Recognition of a Clostridium DUF2922 protein by a nanobody

The target was a DUF2922 domain-containing protein from Clostridium. Its site comprised a strand, one face of a helix and the loop following that helix, and the binder was a nanobody of 113 residues.

Target sequence: MEYSLSLVFLNTIGSKSALTITDVKQSISADEVKALMNLIIEKDFFLTSKGSFVKPYSAQLVQREVTKFEVK

Starting nanobody: QVQLQESGGGLVQAGGSLRLSCAASGNTDSSIDLGWYRQAPGKEREFVAAIIDGVIKAYADSVKGRFTISRDNAKNTVYLQMNSLKPEDTAVYYCASEGRGYWGQGTQVTVSS

Computed backbone of the complex, before any changes:
């Protein structure tokens, strides 16, 4: 089981920009997600042509399940 | 002052893999966060991936599931493993610090069809 966050931010011009955070715990809380999104904004890593991220827009916890088959 | 050195770029066929390295040196604080950006000809520089606080791995949606960022704290080096490469991944890849205050020289990645 793999869990990730799909985060969407508003940037300076009001457009949306998305990030994926990998390897998150299944039990991550809404408060932890909010804190992470604010940290991402404060770090100012995310160069876009539309400016920096300015506030959170949405967040989703995504589960991925992979079943591998032996076919040799 | 921090100096960033990228390596690992090159020419690869679509579907192939490359591993980029970014070594940080100089007056480094081992807690400085590093990330990867890329710029294709005629396009603006865009975020690719970052590792925050040493453990939080963030990716642009265009590369999620294909690229993996990691860090070797002993070497003060950040890696970008690029799998399932596509021609649209062709760009100069730059390593940069948080706040975008320090940048490497860039390494060319070219993905041919």
């Amino acid at each position: 089981m793999e869990y990730s966050l799909s985060l969407v931010f508003l940037n300076t011009i009001g457009s949306k920009s998305a990030l994926t955070i990998t390897d998150v715990k299944q039990s991550i809380s809404a408060d932890e997600v909010k804190a992470l999104m604010n940290l991402i904004i404060e770090k100012d890593f995310f160069l876009t042509s539309k400016g920096s991220f300015v506030k959170p827009y949405s967040a989703q916890l995504v589960q991925r399940e992979v079943t591998k088959f032996e076919v040799k | 002052q921090v100096q960033l050195q990228e390596s690992g770029g090159g020419l690869v066929q679509a579907g192939g893999s490359l591993r980029l390295s970014c070594a940080a040196s100089g007056n480094t604080d081992s807690s400085i966060d590093l990330g990867w950006y890329r710029q294709a000809p005629g396009k603006e520089r865009e975020f690719v991936a970052a590792i925050i606080d040493g453990v939080i791995k963030a990716y642009a949606d265009s590369v999620k599931g294909r690229f993996t960022i990691s860090r070797d704290n002993a070497k003060n080096t950040v890696y970008l493993q690029m799998n399932s490469l596509k021609p649209e991944d062709t760009a100069v890849y730059y390593c940069a610090s948080e706040g975008r205050g320090y940048w490497g020289q860039g390494t060319q990645v070219t993905v041919s069809s």

All structures and outcomes here were computed rather than measured, and remain plausible but unverified predictions. Residues are numbered sequentially along each chain, without an antibody numbering scheme, and every replacement was made in the binder.

In the starting design, which served as the first lead, the backbones of binder Lys57 and Tyr59 in CDR2 were hydrogen-bonded to the target strand at Thr22 and Thr20. Binder Asp33, Tyr37, Ala50, Ile52 and Glu98 surrounded Phe45 of the target loop, while binder Asp33, Asp53 and Glu98 formed salt bridges with Lys43 of the target helix.

The first round, Val55→Ser + Ala58→Pro in CDR2, was predicted to impair binding. Position 55 made no steady contact with either side chain. Proline kept alanine's contact with target Phe46 and added Ile21, but neighboring binder Lys57 lost its backbone hydrogen bond to target Thr22. The rigid ring may have distorted the pairing of the backbones, although the two replacements were not separated here.

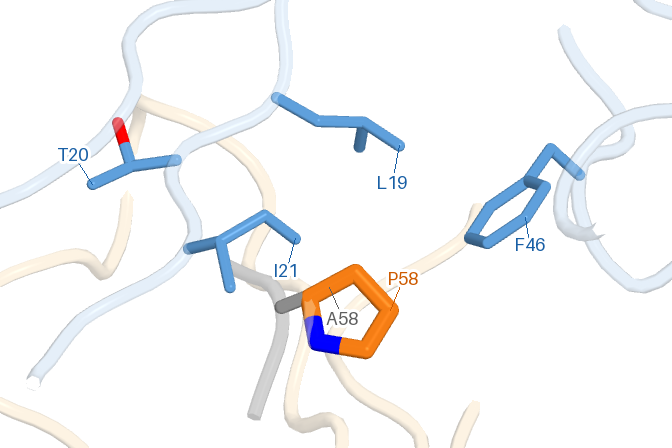
Ala58→Pro near target Leu19, Thr20, Ile21 and Phe46, with the old side chain gray, the new one orange and target residues blue. The close-ups each come from a single predicted structure, whose polar contacts are dashed; only those that persist from model to model count as bonds in the text.

With Asp33→Tyr + Glu98→Tyr, in CDR1 and CDR3, the modelled interface deteriorated sharply. Both acids had paired with target Lys43 and rested against Phe45, whereas the variant could not be placed reliably on the target. Lost charge or added bulk at either position could have been responsible.

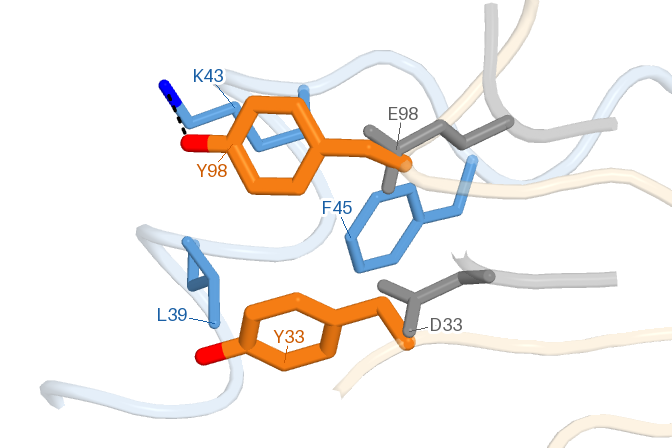
Asp33→Tyr + Glu98→Tyr with target Leu39, Lys43 and Phe45.

Leu34→Ile in CDR1 left predicted binding about the same. Leucine had only grazed target Phe45, and isoleucine made no lasting contact. Shifts elsewhere, including loss of the hydrogen bond from binder Glu44 to target Ser49, had little net effect. The starting design remained the current lead.

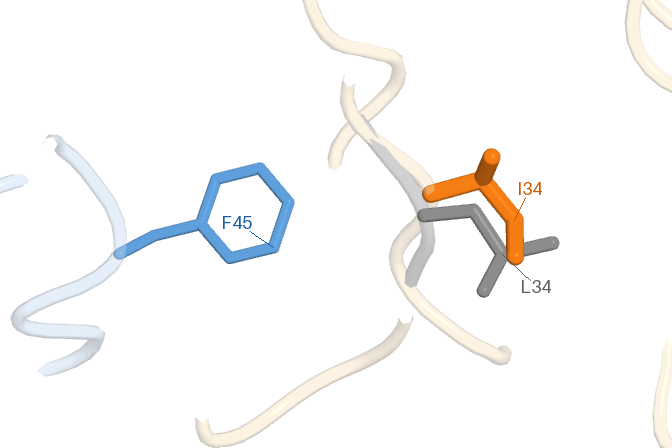
Leu34→Ile beside target Phe45.

Gly35→Tyr in CDR1 was predicted to improve binding. Where glycine had scarcely reached target Phe45, tyrosine packed against it. Binder Phe47 also met that ring, while Ala50 and Glu98 withdrew from it and Glu98 lost its salt bridge. A more aromatic enclosure for the phenyl ring probably outweighed these losses, and the variant became the current lead.

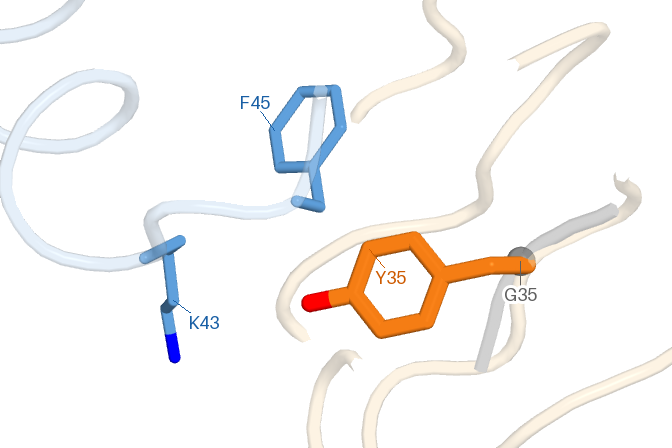
Gly35→Tyr with target Lys43 and Phe45.

At the same position, Tyr35→Phe was computed to be roughly neutral. Either ring lay against target Phe45, suggesting that the contact depended on the aromatic surface and owed little to the hydroxyl group. Tyrosine was retained.

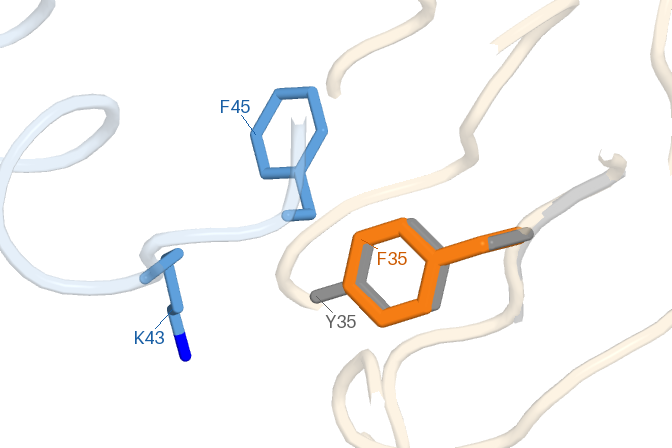
Tyr35→Phe with target Lys43 and Phe45.

Ile52→Tyr in CDR2 was predicted to diminish binding greatly. Isoleucine had fitted against target Lys43 and Phe45, and with tyrosine no dependable arrangement of the complex emerged. The space there was probably too tight for a long, rigid ring.

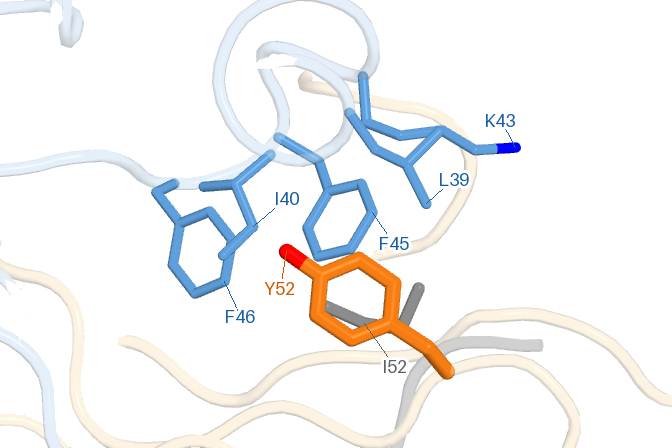
Ile52→Tyr among target Leu39, Ile40, Lys43, Phe45 and Phe46.

Asp33→Gly was computed to be unfavorable. Aspartate had both touched target Lys43 and paired with its charge, and glycine did neither. Binder Glu98 regained its salt bridge to that lysine, but this apparently did not compensate, and binder Phe47 lost contact with target Phe45.

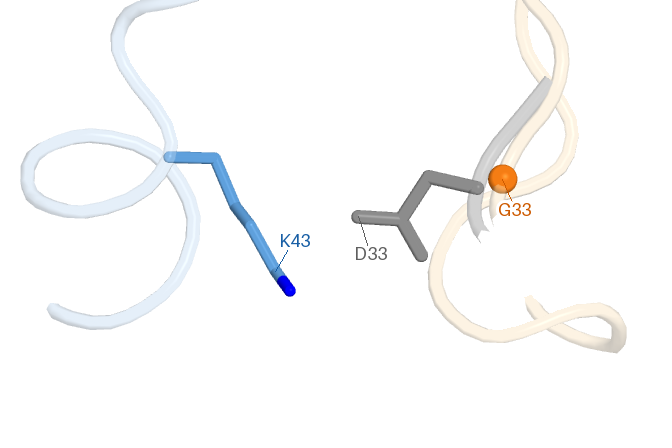
Asp33→Gly beside target Lys43.

The next round, Ile32→Met + Asp53→Asn, was predicted to boost binding. Position 32 in CDR1 had no steady contact before or after, while position 53 in CDR2 traded its salt bridge with target Lys43 for a hydrogen bond. Salt bridges appeared from binder Glu98 to target Lys43 and from binder Lys57 to target Asp23. A neutral amide may have eased repulsion among the acids around Lys43, though neither replacement was tested alone. Both entered the current lead.

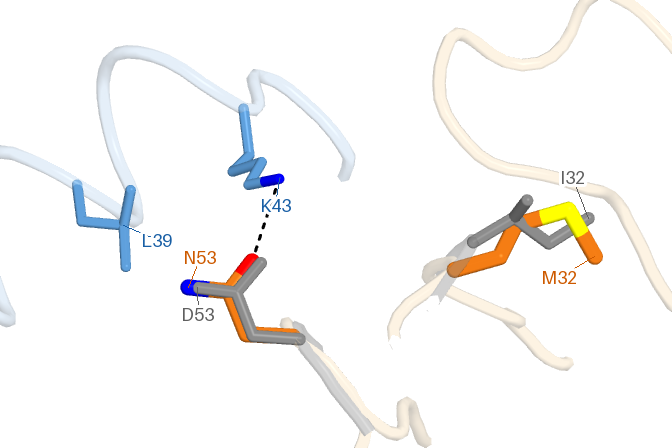
Ile32→Met + Asp53→Asn with target Leu39 and Lys43.

Under Tyr35→Gly + Asn53→Asp + Val55→Thr + Lys57→Arg, the modelled interface deteriorated severely. Arginine preserved lysine's bonds to target Thr22 and Asp23, and position 55 stayed out of contact. Aspartate restored its salt bridge to target Lys43, while target Phe45 lost its packing with binder positions 35 and 47. Reversal of the earlier changes at 35 and 53 was a plausible cause, but their shares could not be assigned.

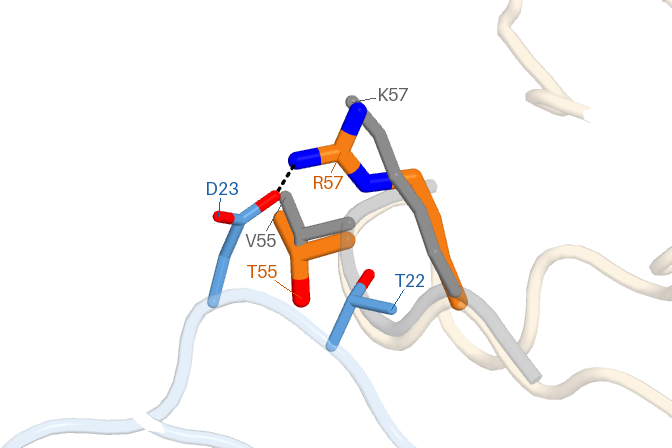
Val55→Thr + Lys57→Arg with target Thr22 and Asp23.

Gly101→Lys in CDR3 made no appreciable difference to predicted binding. Neither residue engaged the target steadily, so the added charge had no evident partner there. The current lead was unchanged.

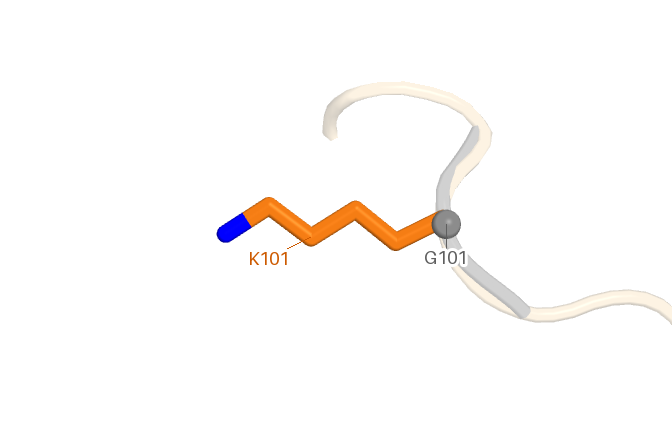
Gly101→Lys, with no target residue near enough to draw.

Thr28→Ile + Leu34→Ile, both in CDR1, was predicted to impair binding. Neither position held a steady contact before or after. Framework Arg45 of the binder lost its contact with target Leu47, but the contacts did not reveal how the replacements led to the decline.

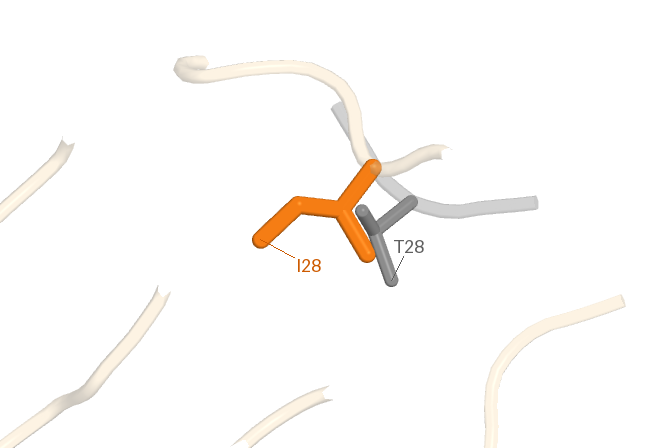
Thr28→Ile, with no target residue within drawing range.

Val55→Ser on its own left the modelled interface essentially as it was, and valine was kept. Neither side chain made a lasting contact. Although the lead had since changed, this result pointed to proline as the likelier source of the loss in the first round.

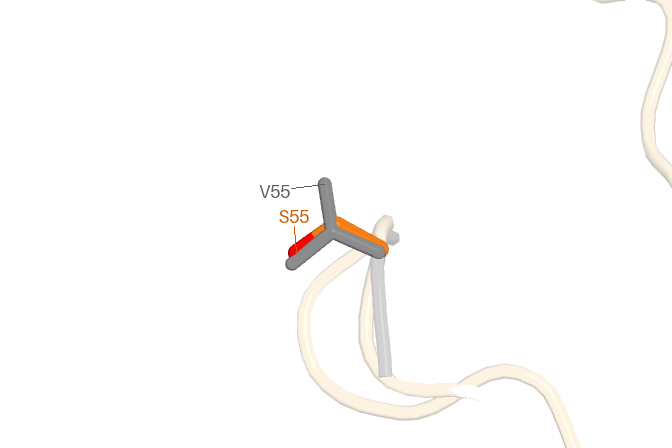
Val55→Ser, with no target residue close enough to show.

Tyr35→Val + Ile56→Val + Ala58→Thr + Tyr59→Met was computed to be highly unfavorable. Val35 still touched target Phe45, Val56 still met target Ile21 and Leu36, and Thr58 pressed on target Leu19 and Ile21, where alanine had only brushed the strand. Met59 kept the backbone hydrogen bond but lost tyrosine's contact with target Thr22. Binder Phe47 also left target Phe45, and binder Glu98 lost its salt bridge. Removing aromatic rings and crowding the strand could each have contributed.

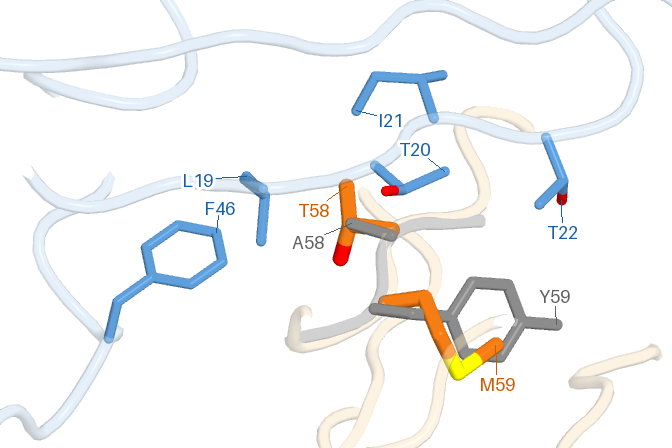
Ala58→Thr + Tyr59→Met with target Leu19, Thr20, Ile21, Thr22 and Phe46.

Ala58→Arg was predicted to diminish binding drastically. Alanine had lain in light contact with target Thr20 and Ile21, and the arginine variant had no trustworthy placement. Position 58 sat between the two binder residues that paired with the target backbone, where a long, charged side chain would probably be forced into a cramped, nonpolar space.

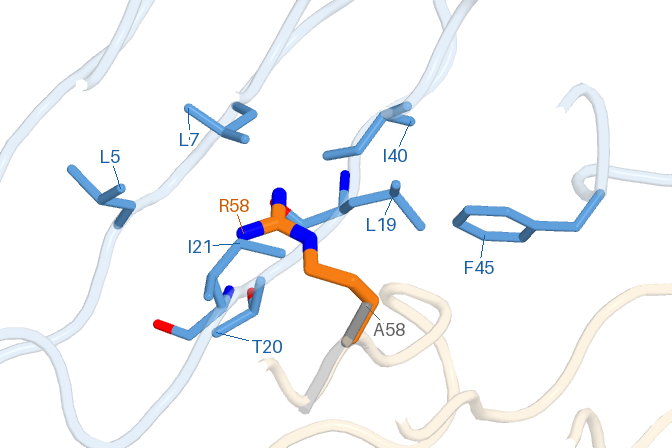
Ala58→Arg, laid onto the earlier design's pose, near target Leu19, Thr20, Ile21, Ile40 and Phe45.

Tyr35→Trp + Lys57→Trp + Ala58→Leu + Arg100→Val was computed to be strongly unfavorable. In the current lead, Tyr35 had covered target Phe45, and Lys57 and Arg100 had formed salt bridges with target Asp23 and Asp44, respectively. The variant's complex was too uncertain for new contacts to be read. Added bulk and the removal of complementary charges were both possible causes.

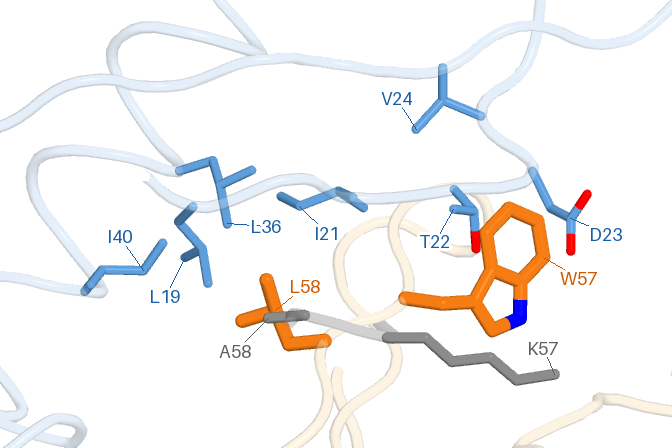
Lys57→Trp + Ala58→Leu near target Leu19, Ile21, Thr22, Asp23 and Leu36.

After Ile52→Ala, the modelled interface deteriorated greatly. Alanine still reached target Lys43 but no longer Phe45, and binder Glu98 lost its salt bridge. New contacts from binder Ala50 and Ala58 to target Phase45 did not make up the difference. Taken with the tyrosine result, this suggested a position with a narrow tolerance for size, well filled by a medium, branched side chain.

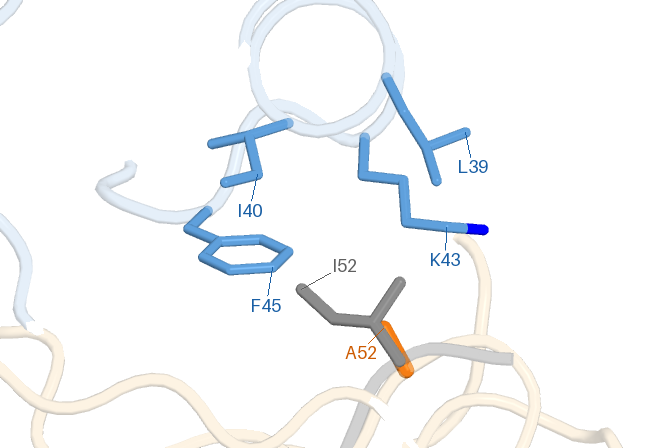
Ile52→Ala among target Leu39, Ile40, Lys43 and Phe45.

Asn53→Asp + Tyr59→Arg was predicted to impair binding severely. Aspartate again formed a salt bridge to target Lys43 in place of the hydrogen bond. Arginine held the backbone bond to target Thr20 but gave up the packing on Thr22. Binder Tyr37 and Arg45 also parted from target Leu47, and binder Lys64 from target Thr20. Either replacement could have loosened the fit, and the added salt bridge did not offset it.

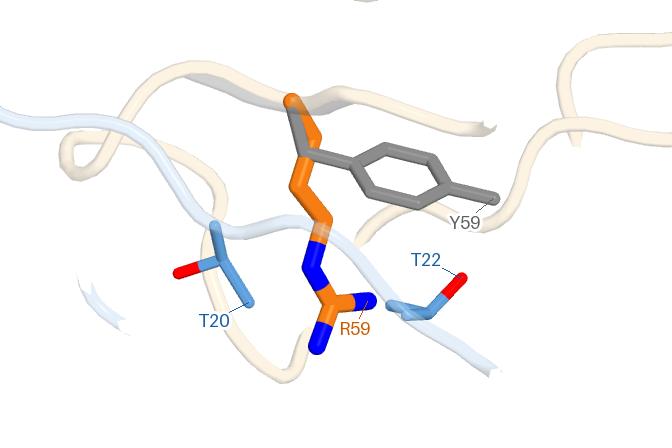
Tyr59→Arg beside target Thr20 and Thr22.

With Thr28→Ile + Leu34→Ile + Tyr59→Phe + Gly101→Lys, the modelled interface improved, and the variant became the current lead. Phenylalanine kept tyrosine's backbone bond to target Thr20 and its contact with Thr22, and the other positions remained without steady contacts. Those other replacements had earlier been unfavorable or neutral, which made Phe59 a candidate for the gain. It was never tested alone, however, and the contacts did not explain the result.

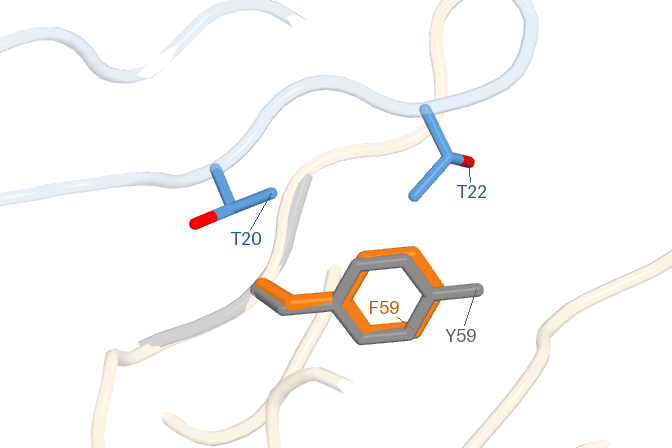
Tyr59→Phe beside target Thr20 and Thr22.

This design was the best overall, with a confidently modelled interface and predicted binding far better than at the start. It carried Thr28→Ile + Ile32→Met + Leu34→Ile + Gly35→Tyr + Asp53→Asn + Tyr59→Phe + Gly101→Lys.

Final nanobody: QVQLQESGGGLVQAGGSLRLSCAASGNIDSSMDIYWYRQAPGKEREFVAAIINGVIKAFADSVKGRFTISRDNAKNTVYLQMNSLKPEDTAVYYCASEGRKYWGQGTQVTVSS

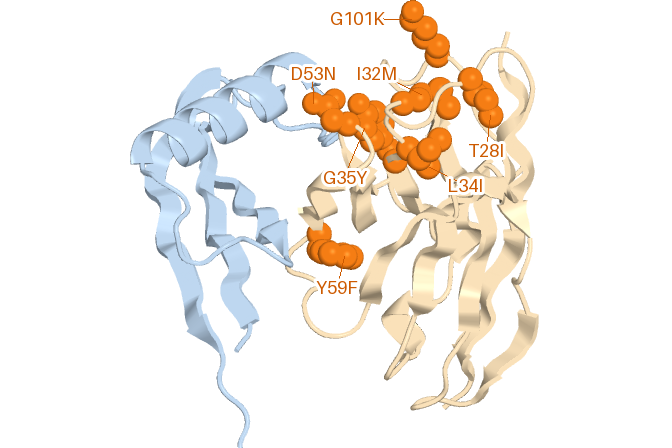
The whole final complex, with the target pale blue, the binder pale orange and side chains that differ from the start as orange spheres.

The predictions favored a binder that enclosed target Phe45 with Tyr37, Phe47, Ile52 and either tyrosine or phenylalanine at position 35. Around target Lys43, they favored Asp33 and Glu98 together with a neutral Asn53, although only Asp33 was tested singly. Along the target strand, the preferred designs kept the backbone hydrogen bonds from positions 57 and 59, with nonpolar Ile56 against target Ile21 and Leu36, positive Lys57 facing target Asp23, a small alanine at 58 and an aromatic ring at 59 over target Thr22.

The predictions argued against shrinking binder Ile52 to alanine or enlarging it to tyrosine, removing the acid at 33, and placing arginine at 58. Other larger residues at 58, nonaromatic residues at 59, and valine or tryptophan at 35 appeared only in unfavorable combinations, so the case against each was less certain.